# Substitutions in an antibody Fv against a viral glycoside hydrolase

The target was a glycoside hydrolase, or possibly one domain of it, from an unclassified Ishigurovirus: MNPLDFMTNVKIDHHYRVGFSVILENDYECESWRDFLDTFRCEMGSLESSHKVRFNEHTETINDFEIVAPTTNVSNLYMVCSMVDNFLKNQGYMVDWGLDK

The starting antibody, numbered sequentially along each chain, was: VH: EVQLQESGPSLVKPSQTLSLTCSVTGDSVTSNLYSWIRKFPGNKLEYMGYITPKGYTEYHPSLKSRISITRDTSKNQYYLQLNSVTTEDTATYYCASGQPEVWGAGTTVTVSS VL: DIVLTQSPATLSVTPGDSVSLSCRASQSIYGVVHWYQQKSHESPRLLIKYNSMLESGIPSRFSGSGSGTDFTLSINSVETEDFGMYFCQQDLKWPPTFGGGTKLEIK

A model of the two together, with the target as the first chain:
């Protein structure tokens, strides 16, 4: 890492990141979520296009992801996060989400 | 087309339990988020809580100790139970689905001795 | 809880007038605000979600705008079927909360 990158890395990140964790309490819920993933990814792709946010899946888990937007677009970011929360609730999934989670 | 209809008593005595039924047609009670919302005299609305397709519930913090939302999938109905009512629970009670974008007609419940 | 304050409490107008109904939040709600209409003896009806997204079947004379803590429902050229109660709702933080309503009535 370039020393300048390290010294300014936190301040160079001009994006807000909102982390999501889908609450899965047993093997049945995990299996249900795995079966739903393709549908979920399609919905997230639609939101990326229509609201100019970025959807990033966690590399080591299937139930963690983040939604990212530039700091100049924080209202749009929180609006999209509320849409995702509502979408998942209507499908029967509860999520825990927050800034830099 | 989703339709929701509330039913239950119009008069309940203080300290008793208020029990309401929402009958759902045009959708399965397990295919969407379903909620209870009430409107007090003076037009104040309160979101009481909801039940999800998988049966998870979340309740308004002020009601948490005395509210229960349940369902019966075989009857395609969901229910509100509100324990230990007072005159302050007098309101029009609505069942609703989604955002909510679909509301029932509402049922007025008076709590008085 | 996030408090929503609607003003005015009552707005008297003649059909054809254009009006604005105010909803002010006690903290920023980032455009996560919904608007409902309730006519006399009817169920509430969702008009607008997420500040500016008009629901299917709602006339284009309705629009929503605002940011931060200040939000507005606008009705361009009020029609006789528009009279009734209007409520805003925040849906950002649990529990969702509603404003006290604005009654739109004929002058």
């Amino acid at each position: 890492m370039n020393p300048l990158d390290f010294m300014t890395n936190v301040k160079i990140d001009h994006h807000y990141r909102v982390g999501f964790s889908v609450i899965l309490e047993n093997d049945y819920e995990c299996e249900s979520w795995r079966d739903f993933l393709d549908t979920f990814r399609c919905e997230m792709g639609s939101l990326e296009s229509s609201h100019k946010v970025r959807f990033n899946e966690h590399t080591e888990t299937i139930n963690d992801f983040e939604i990212v937007a530039p700091t100049t677009n924080v209202s749009n970011l929180y609006m999209v996060c509320s849409m995702v929360d509502n979408f998942l609730k209507n499908q029967g999934y509860m999520v825990d989400w927050g800034l830099d989670k | 087309e989703v339709q929701l209809q509330e039913s239950g008593p119009s008069l309940v005595k203080p300290s008793q339990t208020l029990s309401l039924t929402c009958s759902v047609t045009g959708d399965s009670v397990t295919s969407n988020l379903y909620s209870w919302i009430r409107k007090f005299p003076g037009n104040k609305l309160e979101y009481m809580g909801y039940i999800t397709p998988k049966g998870y519930t979340e309740y308004h913090p002020s009601l948490k100790s005395r509210i229960s939302i349940t369902r019966d999938t075989s009857k395609n109905q969901y229910y509100l139970q509100l324990n230990s009512v007072t005159t302050e629970d007098t309101a029009t009670y609505y069942c609703a689905s989604g955002q909510p974008e679909v509301w029932g007609a509402g049922t007025t419940v008076t709590v008085s001795s | 809880d996030i408090v929503l304050t609607q003003s005015p409490a009552t707005l008297s107008v003649t059909p054809g007038d254009s009006v604005s109904l105010s909803c002010r939040a006690s903290q920023s709600i980032y455009g996560v605000v919904h608007w409902y209409q309730q006519k006399s003896h009817e169920s509430p009806r969702l008009l607008i979600k997420y500040n500016s997204m008009l629901e299917s079947g709602i006339p284009s004379r309705f629009s929503g705008s605002g940011s931060g803590t200040d939000f507005t429902l606008s009705i361009n050229s009020v029609e006789t079927e528009d009279f009734g109660m209007y409520f805003c709702q925040q849906d950002l933080k649990w529990p969702p909360t509603f404003g006290g309503g604005t009654k739109l009535e004929i002058k």

All structures and outcomes here were computed predictions, and none was measured in a laboratory.

Variant 1. Heavy-chain Y56P and E58F were combined with light-chain Y30E. Y56 had hydrogen-bonded to target E29 and rested on M94, E58 had grazed target K89 and M94, and Y30 had lain against helical target residues S75 and Y78. The variant scored far below the starting design, and no reliable binding arrangement emerged. Proline could not supply the hydrogen bond, and glutamate put a charge in place of a packing ring, but either explanation was only an inference.

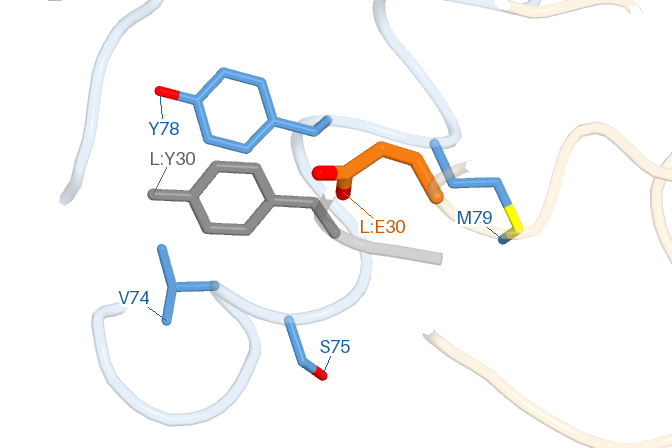
Light-chain Y30E near target V74, S75, Y78 and M79, with the old side chain gray, the new one orange and target residues blue. Dashes in these pictures mark polar contacts in a single prediction; a bond that most other predictions lack is treated as absent in the text.

Variant 2. Heavy-chain Y56L and light-chain Y30G replaced the same tyrosines, which had met target E29 and M94, and S75 and Y78, respectively. Predicted affinity decreased sharply, and the antibody's placement became uncertain. Leucine offered no polar group to E29, and glycine left no side chain to cover the helix.

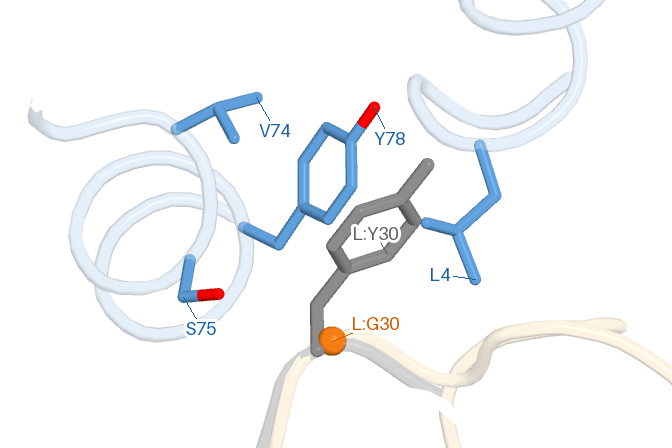
Light-chain Y30G near target L4, V74, S75 and Y78.

Variant 3. Light-chain Y50M and D91H altered a ring lying on target M79 and M83 and a residue with a backbone hydrogen bond to target S82. The pair was predicted to destabilize the complex severely, leaving no dependable model of the contacts. Flexible methionine may have covered the target's methionines less well than a flat ring, or histidine may have crowded S82.

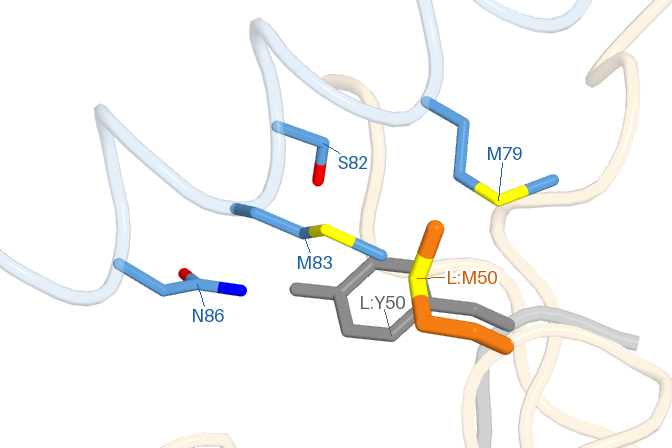
Light-chain Y50M, laid onto the earlier design's pose, near target M79, S82, M83 and N86.

Variant 4. Heavy-chain S31H accompanied light-chain Y30W and Y50F. S31 had only brushed target N90, while the tyrosines had covered target S75 and Y78, and M79 and M83. These substitutions were expected to hurt greatly, and the new contacts could not be established. Keeping both light-chain positions aromatic was not enough in this combination.

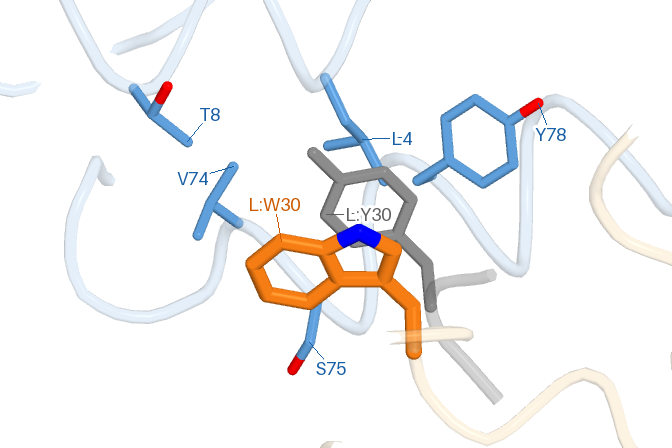
Light-chain Y30W near target L4, T8, V74, S75 and Y78.

Variant 5. Heavy-chain L33I reshaped a side chain resting on target K89 and N90, and light-chain Y30R replaced the ring beside target S75 and Y78. The result fell far below the starting design, with no trustworthy pose. Isoleucine's branching near the backbone or arginine's charge could each have spoiled the fit.

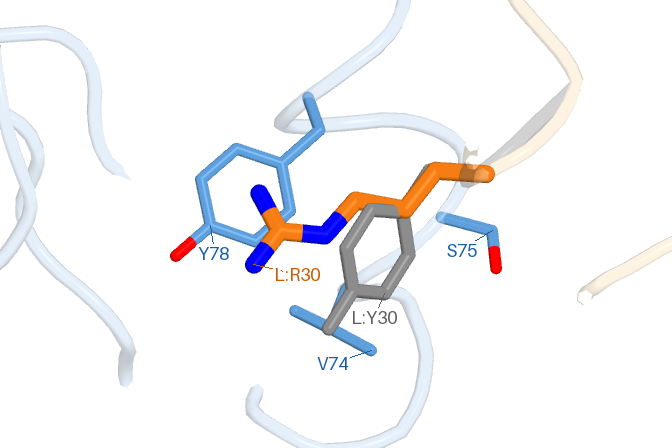
Light-chain Y30R, laid onto the earlier design's pose, near target V74, S75 and Y78.

Variant 6. Heavy-chain Y56W and light-chain Y50I changed the tyrosines facing target E29 and M94, and M79 and M83, respectively. Together they were predicted to be highly damaging, and the binding geometry was unresolved. Tryptophan may have been unable to reach E29 with its donor, while isoleucine lacked a broad face for the methionines.

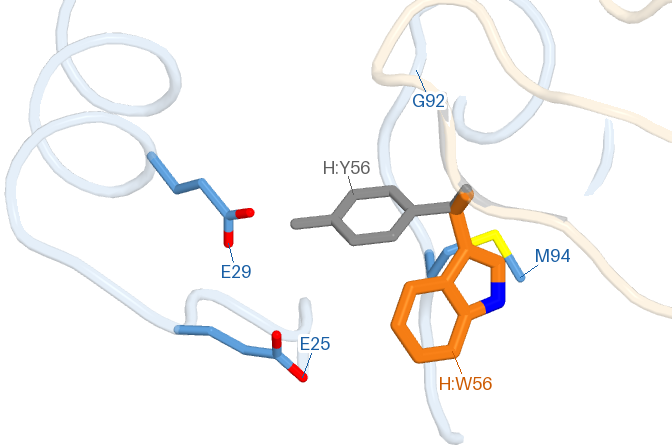
Heavy-chain Y56W, laid onto the earlier design's pose, near target E25, E29, G92 and M94.

Variant 7. Heavy-chain L33F and G98K enlarged two residues near target N90. L33 had packed against it and K89, whereas G98 had made only marginal contact. Predicted affinity decreased steeply, with no convincing docked structure. The added bulk may have crowded the end of the target helix. The starting design remained the best design so far.

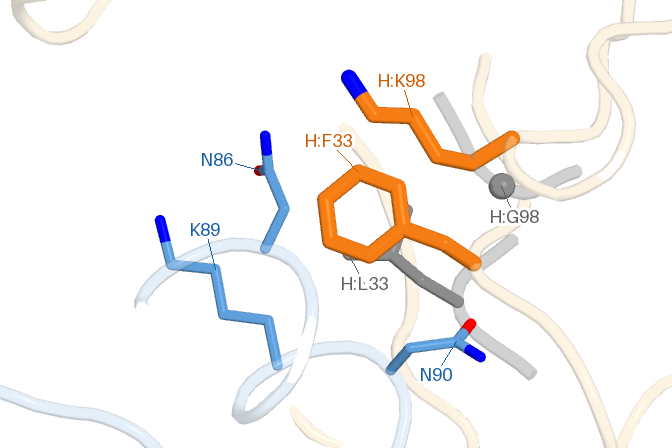
Heavy-chain L33F and G98K near target N86, K89 and N90.

Variant 8. Heavy-chain Y56R was paired with light-chain Y50W. The former tyrosine had bonded to target E29 and touched M94, and the latter had covered target M79 and M83. The variant scored above the starting design and became the best design so far. R56 formed salt bridges with target E25 and E29 while still resting on M94, so a long, positive side chain appeared to suit this acidic patch. W50 hydrogen-bonded to target S82 and packed against S82, M83 and N86. Light-chain V32 picked up target M79, although light-chain D91 lost its bond to S82. The substitutions' separate contributions were unknown.

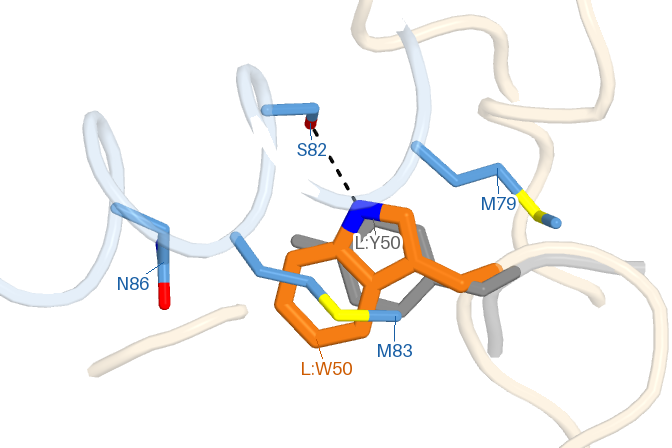
Light-chain Y50W near target M79, S82, M83 and N86.

Variant 9. Heavy-chain T52N and G55A were added next. T52 had leaned on target G92, and G55 had made no lasting contact. Predicted affinity increased, and both were carried forward. N52 kept the G92 contact and hydrogen-bonded to the backbone of target K89, G92 and Y93, while A55 stayed clear of the target. Asparagine's amide, both donor and acceptor, probably suited the exposed backbone where the helix ended in a loop, though alanine might also have steadied the antibody's own loop. Heavy-chain E58 gained a salt bridge with target K89 and contact with M94, as heavy-chain Y50 gave up a hydrogen bond to K89 and its contact with M94.

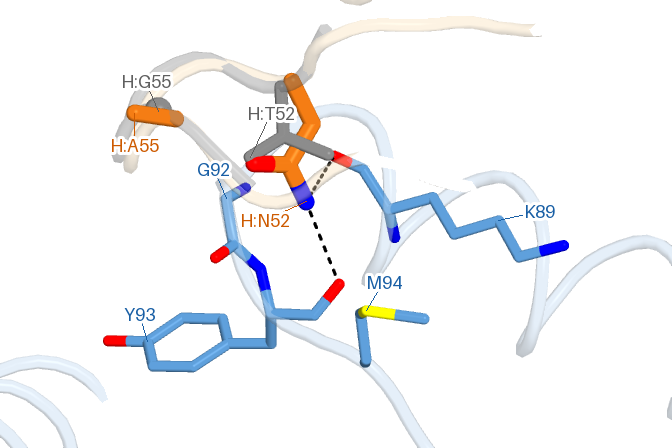
Heavy-chain T52N and G55A near target K89, G92, Y93 and M94.

Variant 10. Heavy-chain N52T and light-chain W50Y restored starting residues, alongside light-chain P96K. N52 had bonded to the target backbone, W50 had spanned target M79, S82, M83 and N86, and P96 had lacked a stable contact. The combination was expected to hurt and was dropped. T52 only skimmed target K89, G92 and M94, and K96 barely reached target N86. Y50 returned to target M79 and M83, and light-chain D91 recovered its bond to S82. Losing the asparagine's hydrogen bonds was a plausible cause.

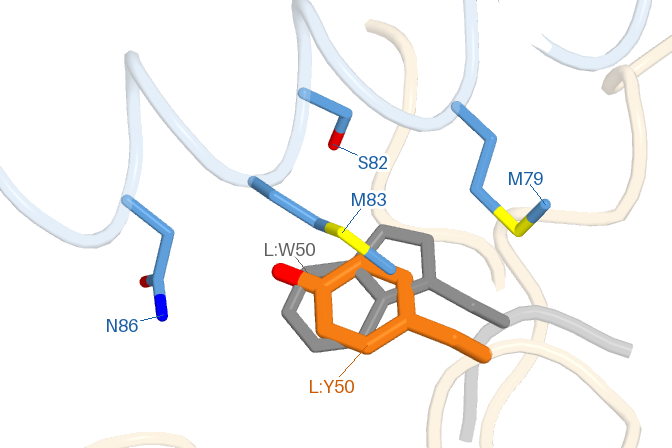
Light-chain W50Y near target M79, S82, M83 and N86.

Variant 11. Light-chain W50Y was tried with light-chain K93S and heavy-chain P100L. W50 had covered target M79, S82, M83 and N86, while K93 and P100 had no persistent contacts. This set was predicted to be advantageous and became the best design so far. Y50 settled on target M79 and M83, and light-chain D91 again bonded to S82. Heavy-chain Q99 now met target N86, and light-chain M53 met M83. Neither S93 nor L100 engaged the target steadily, so any benefit from them was presumably indirect, perhaps through loop shape. The result also suggested that W50Y had not been the main problem in variant 10.

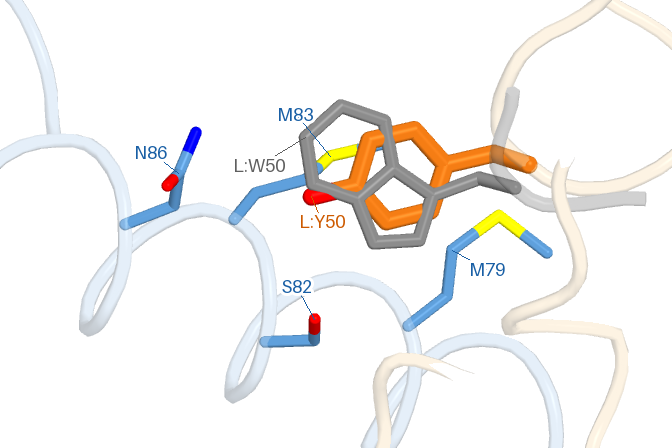
Light-chain W50Y near target M79, S82, M83 and N86.

Variant 12. Heavy-chain Y50H and T57V replaced a ring packed against target K89 and a residue at the edge of target M94. The variant scored far below the best design so far. Neither new residue held a contact, and heavy-chain N52 lost its bonds to the backbone of target K89 and Y93. The larger tyrosine may have helped hold that stretch in position for N52.

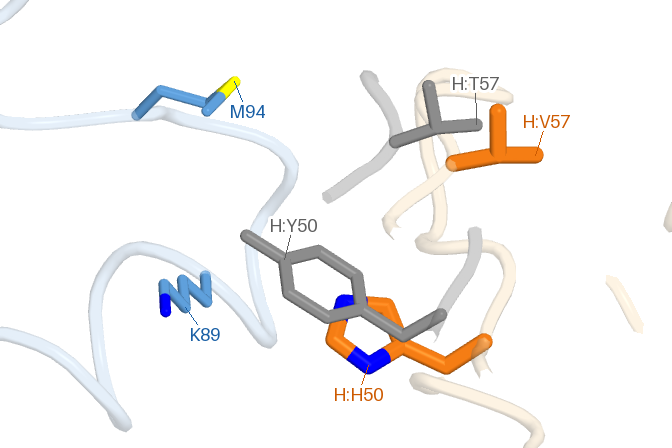
Heavy-chain Y50H and T57V near target K89 and M94.

Variant 13. Heavy-chain R56G joined light-chain Y30T and Y50F. R56 had formed a salt bridge with target E29, bonded to the I23 backbone and rested on E25 and M94. Y30 had covered target V74, S75 and Y78, and Y50 had covered M79 and M83. Predicted affinity decreased drastically, and no credible pose remained. Removing the arginine and shrinking Y30 probably weakened both ends of the interface.

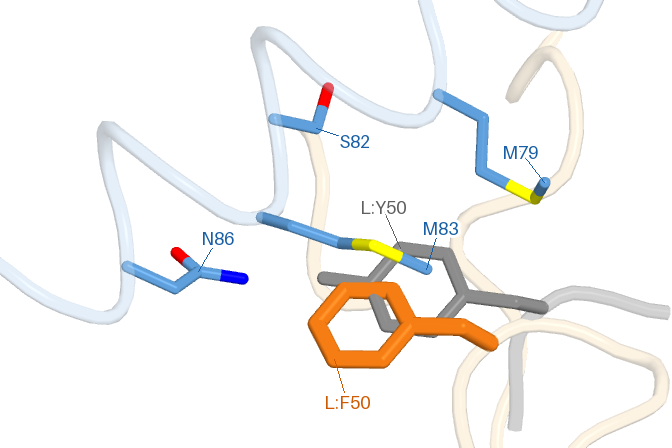
Light-chain Y50F near target M79, S82, M83 and N86.

Variant 14. Heavy-chain E58W and Q99A came with light-chain Y30M. E58 had paired with target K89, Q99 had touched target N86, and Y30 had rested on target V74, S75 and Y78. The changes were predicted to destabilize the complex greatly, and their contacts were indeterminate. Tryptophan could not offset the lysine's charge, though the other substitutions may have mattered as much.

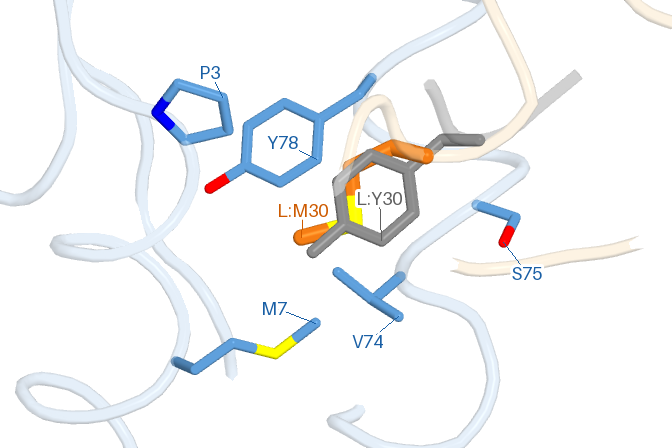
Light-chain Y30M near target P3, M7, V74, S75 and Y78.

Variant 15. Heavy-chain Y50G and light-chain Y30A removed the rings facing target K89, and V74, S75 and Y78, respectively. The pair was predicted to be very damaging. A30 still touched S75 and Y78 but no longer V74, and G50 made no lasting contact. Heavy-chain L33 lost target N90, and heavy-chain N52 lost its bonds to the K89 and G92 backbone. As in variant 12, this suggested that heavy-chain Y50 supported its neighbors.

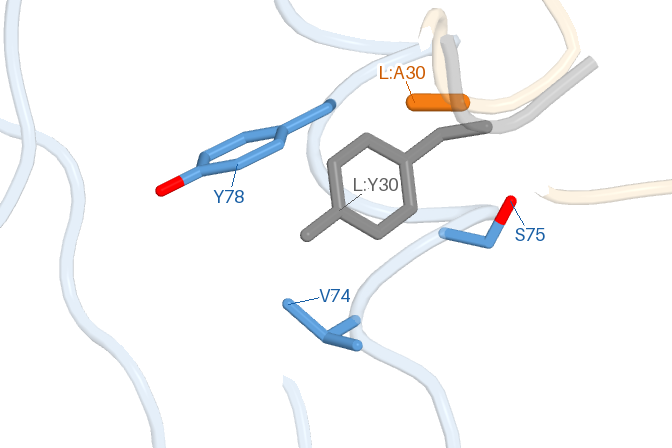
Light-chain Y30A near target V74, S75 and Y78.

Variant 16. Heavy-chain N32H and Q99M were combined with light-chain S93K. N32 had grazed target N90, Q99 had rested on target N86, and S93 had no regular partner. The substitutions were predicted to be tolerated, with essentially no change, and were not kept. H32 packed against N90, M99 retained N86, and K93 stayed off the target. These positions seemed permissive, and the closer contact with N90 brought no evident net gain.

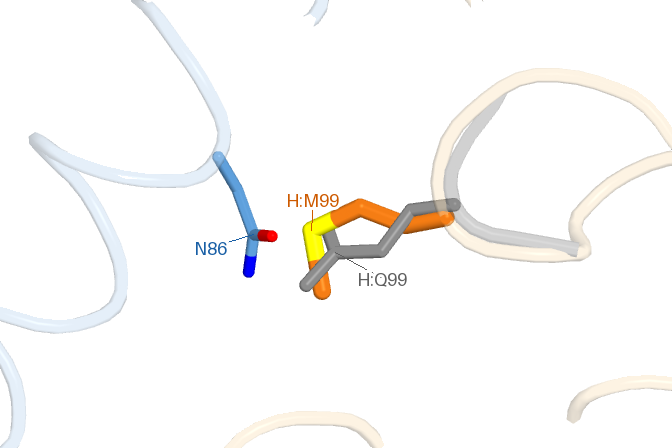
Heavy-chain Q99M near target N86.

Variant 17. Heavy-chain Y50P and K54E replaced the ring on target K89 and a lysine that had hydrogen-bonded to target S32 and lain along G92 and Y93. The variant scored far below the best design so far, without a reliable placement. Proline may have distorted the antibody strand, and glutamate may have been repelled by the acidic region around target E29.

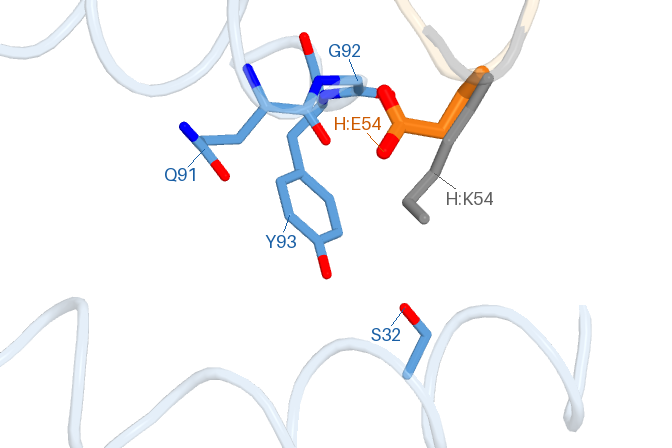
Heavy-chain K54E, laid onto the earlier design's pose, near target S32, Q91, G92 and Y93.

Variant 11 was the best overall, scoring far above the start with a confidently predicted interface. It carried heavy-chain T52N, G55A, Y56R and P100L and light-chain K93S: VH: EVQLQESGPSLVKPSQTLSLTCSVTGDSVTSNLYSWIRKFPGNKLEYMGYINPKARTEYHPSLKSRISITRDTSKNQYYLQLNSVTTEDTATYYCASGQLEVWGAGTTVTVSS VL: DIVLTQSPATLSVTPGDSVSLSCRASQSIYGVVHWYQQKSHESPRLLIKYNSMLESGIPSRFSGSGSGTDFTLSINSVETEDFGMYFCQQDLSWPPTFGGGTKLEIK

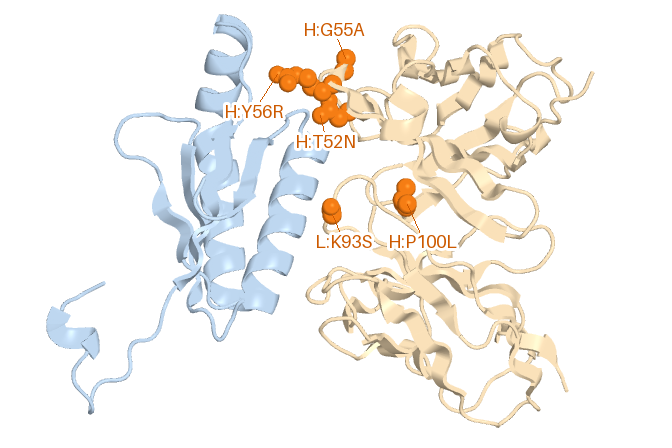
The final complex, with the target pale blue, the antibody pale orange and side chains differing from the start as orange spheres.

The predictions favored a heavy chain that matched the target's charges and exposed backbone: arginine at 56 for target E25 and E29, glutamate at 58 for K89, lysine at 54 for S32, and asparagine at 52 for the backbone of K89, G92 and Y93. Heavy-chain L33, Y50 and P53 supplied packing along target K89 to G92. On the light chain, they favored tyrosine at 30 against target V74, S75 and Y78, tyrosine or tryptophan at 50 near M79 and M83, and retaining D91 beside S82.

The predictions argued against replacing light-chain Y30 or heavy-chain Y50, adding bulk near heavy-chain 33 and 98, or making heavy-chain 54 acidic. They also disfavored proline, leucine, tryptophan or glycine at heavy-chain 56, and methionine, isoleucine or phenylalanine at light-chain 50. Because every variant combined substitutions, each of these preferences remained an inference.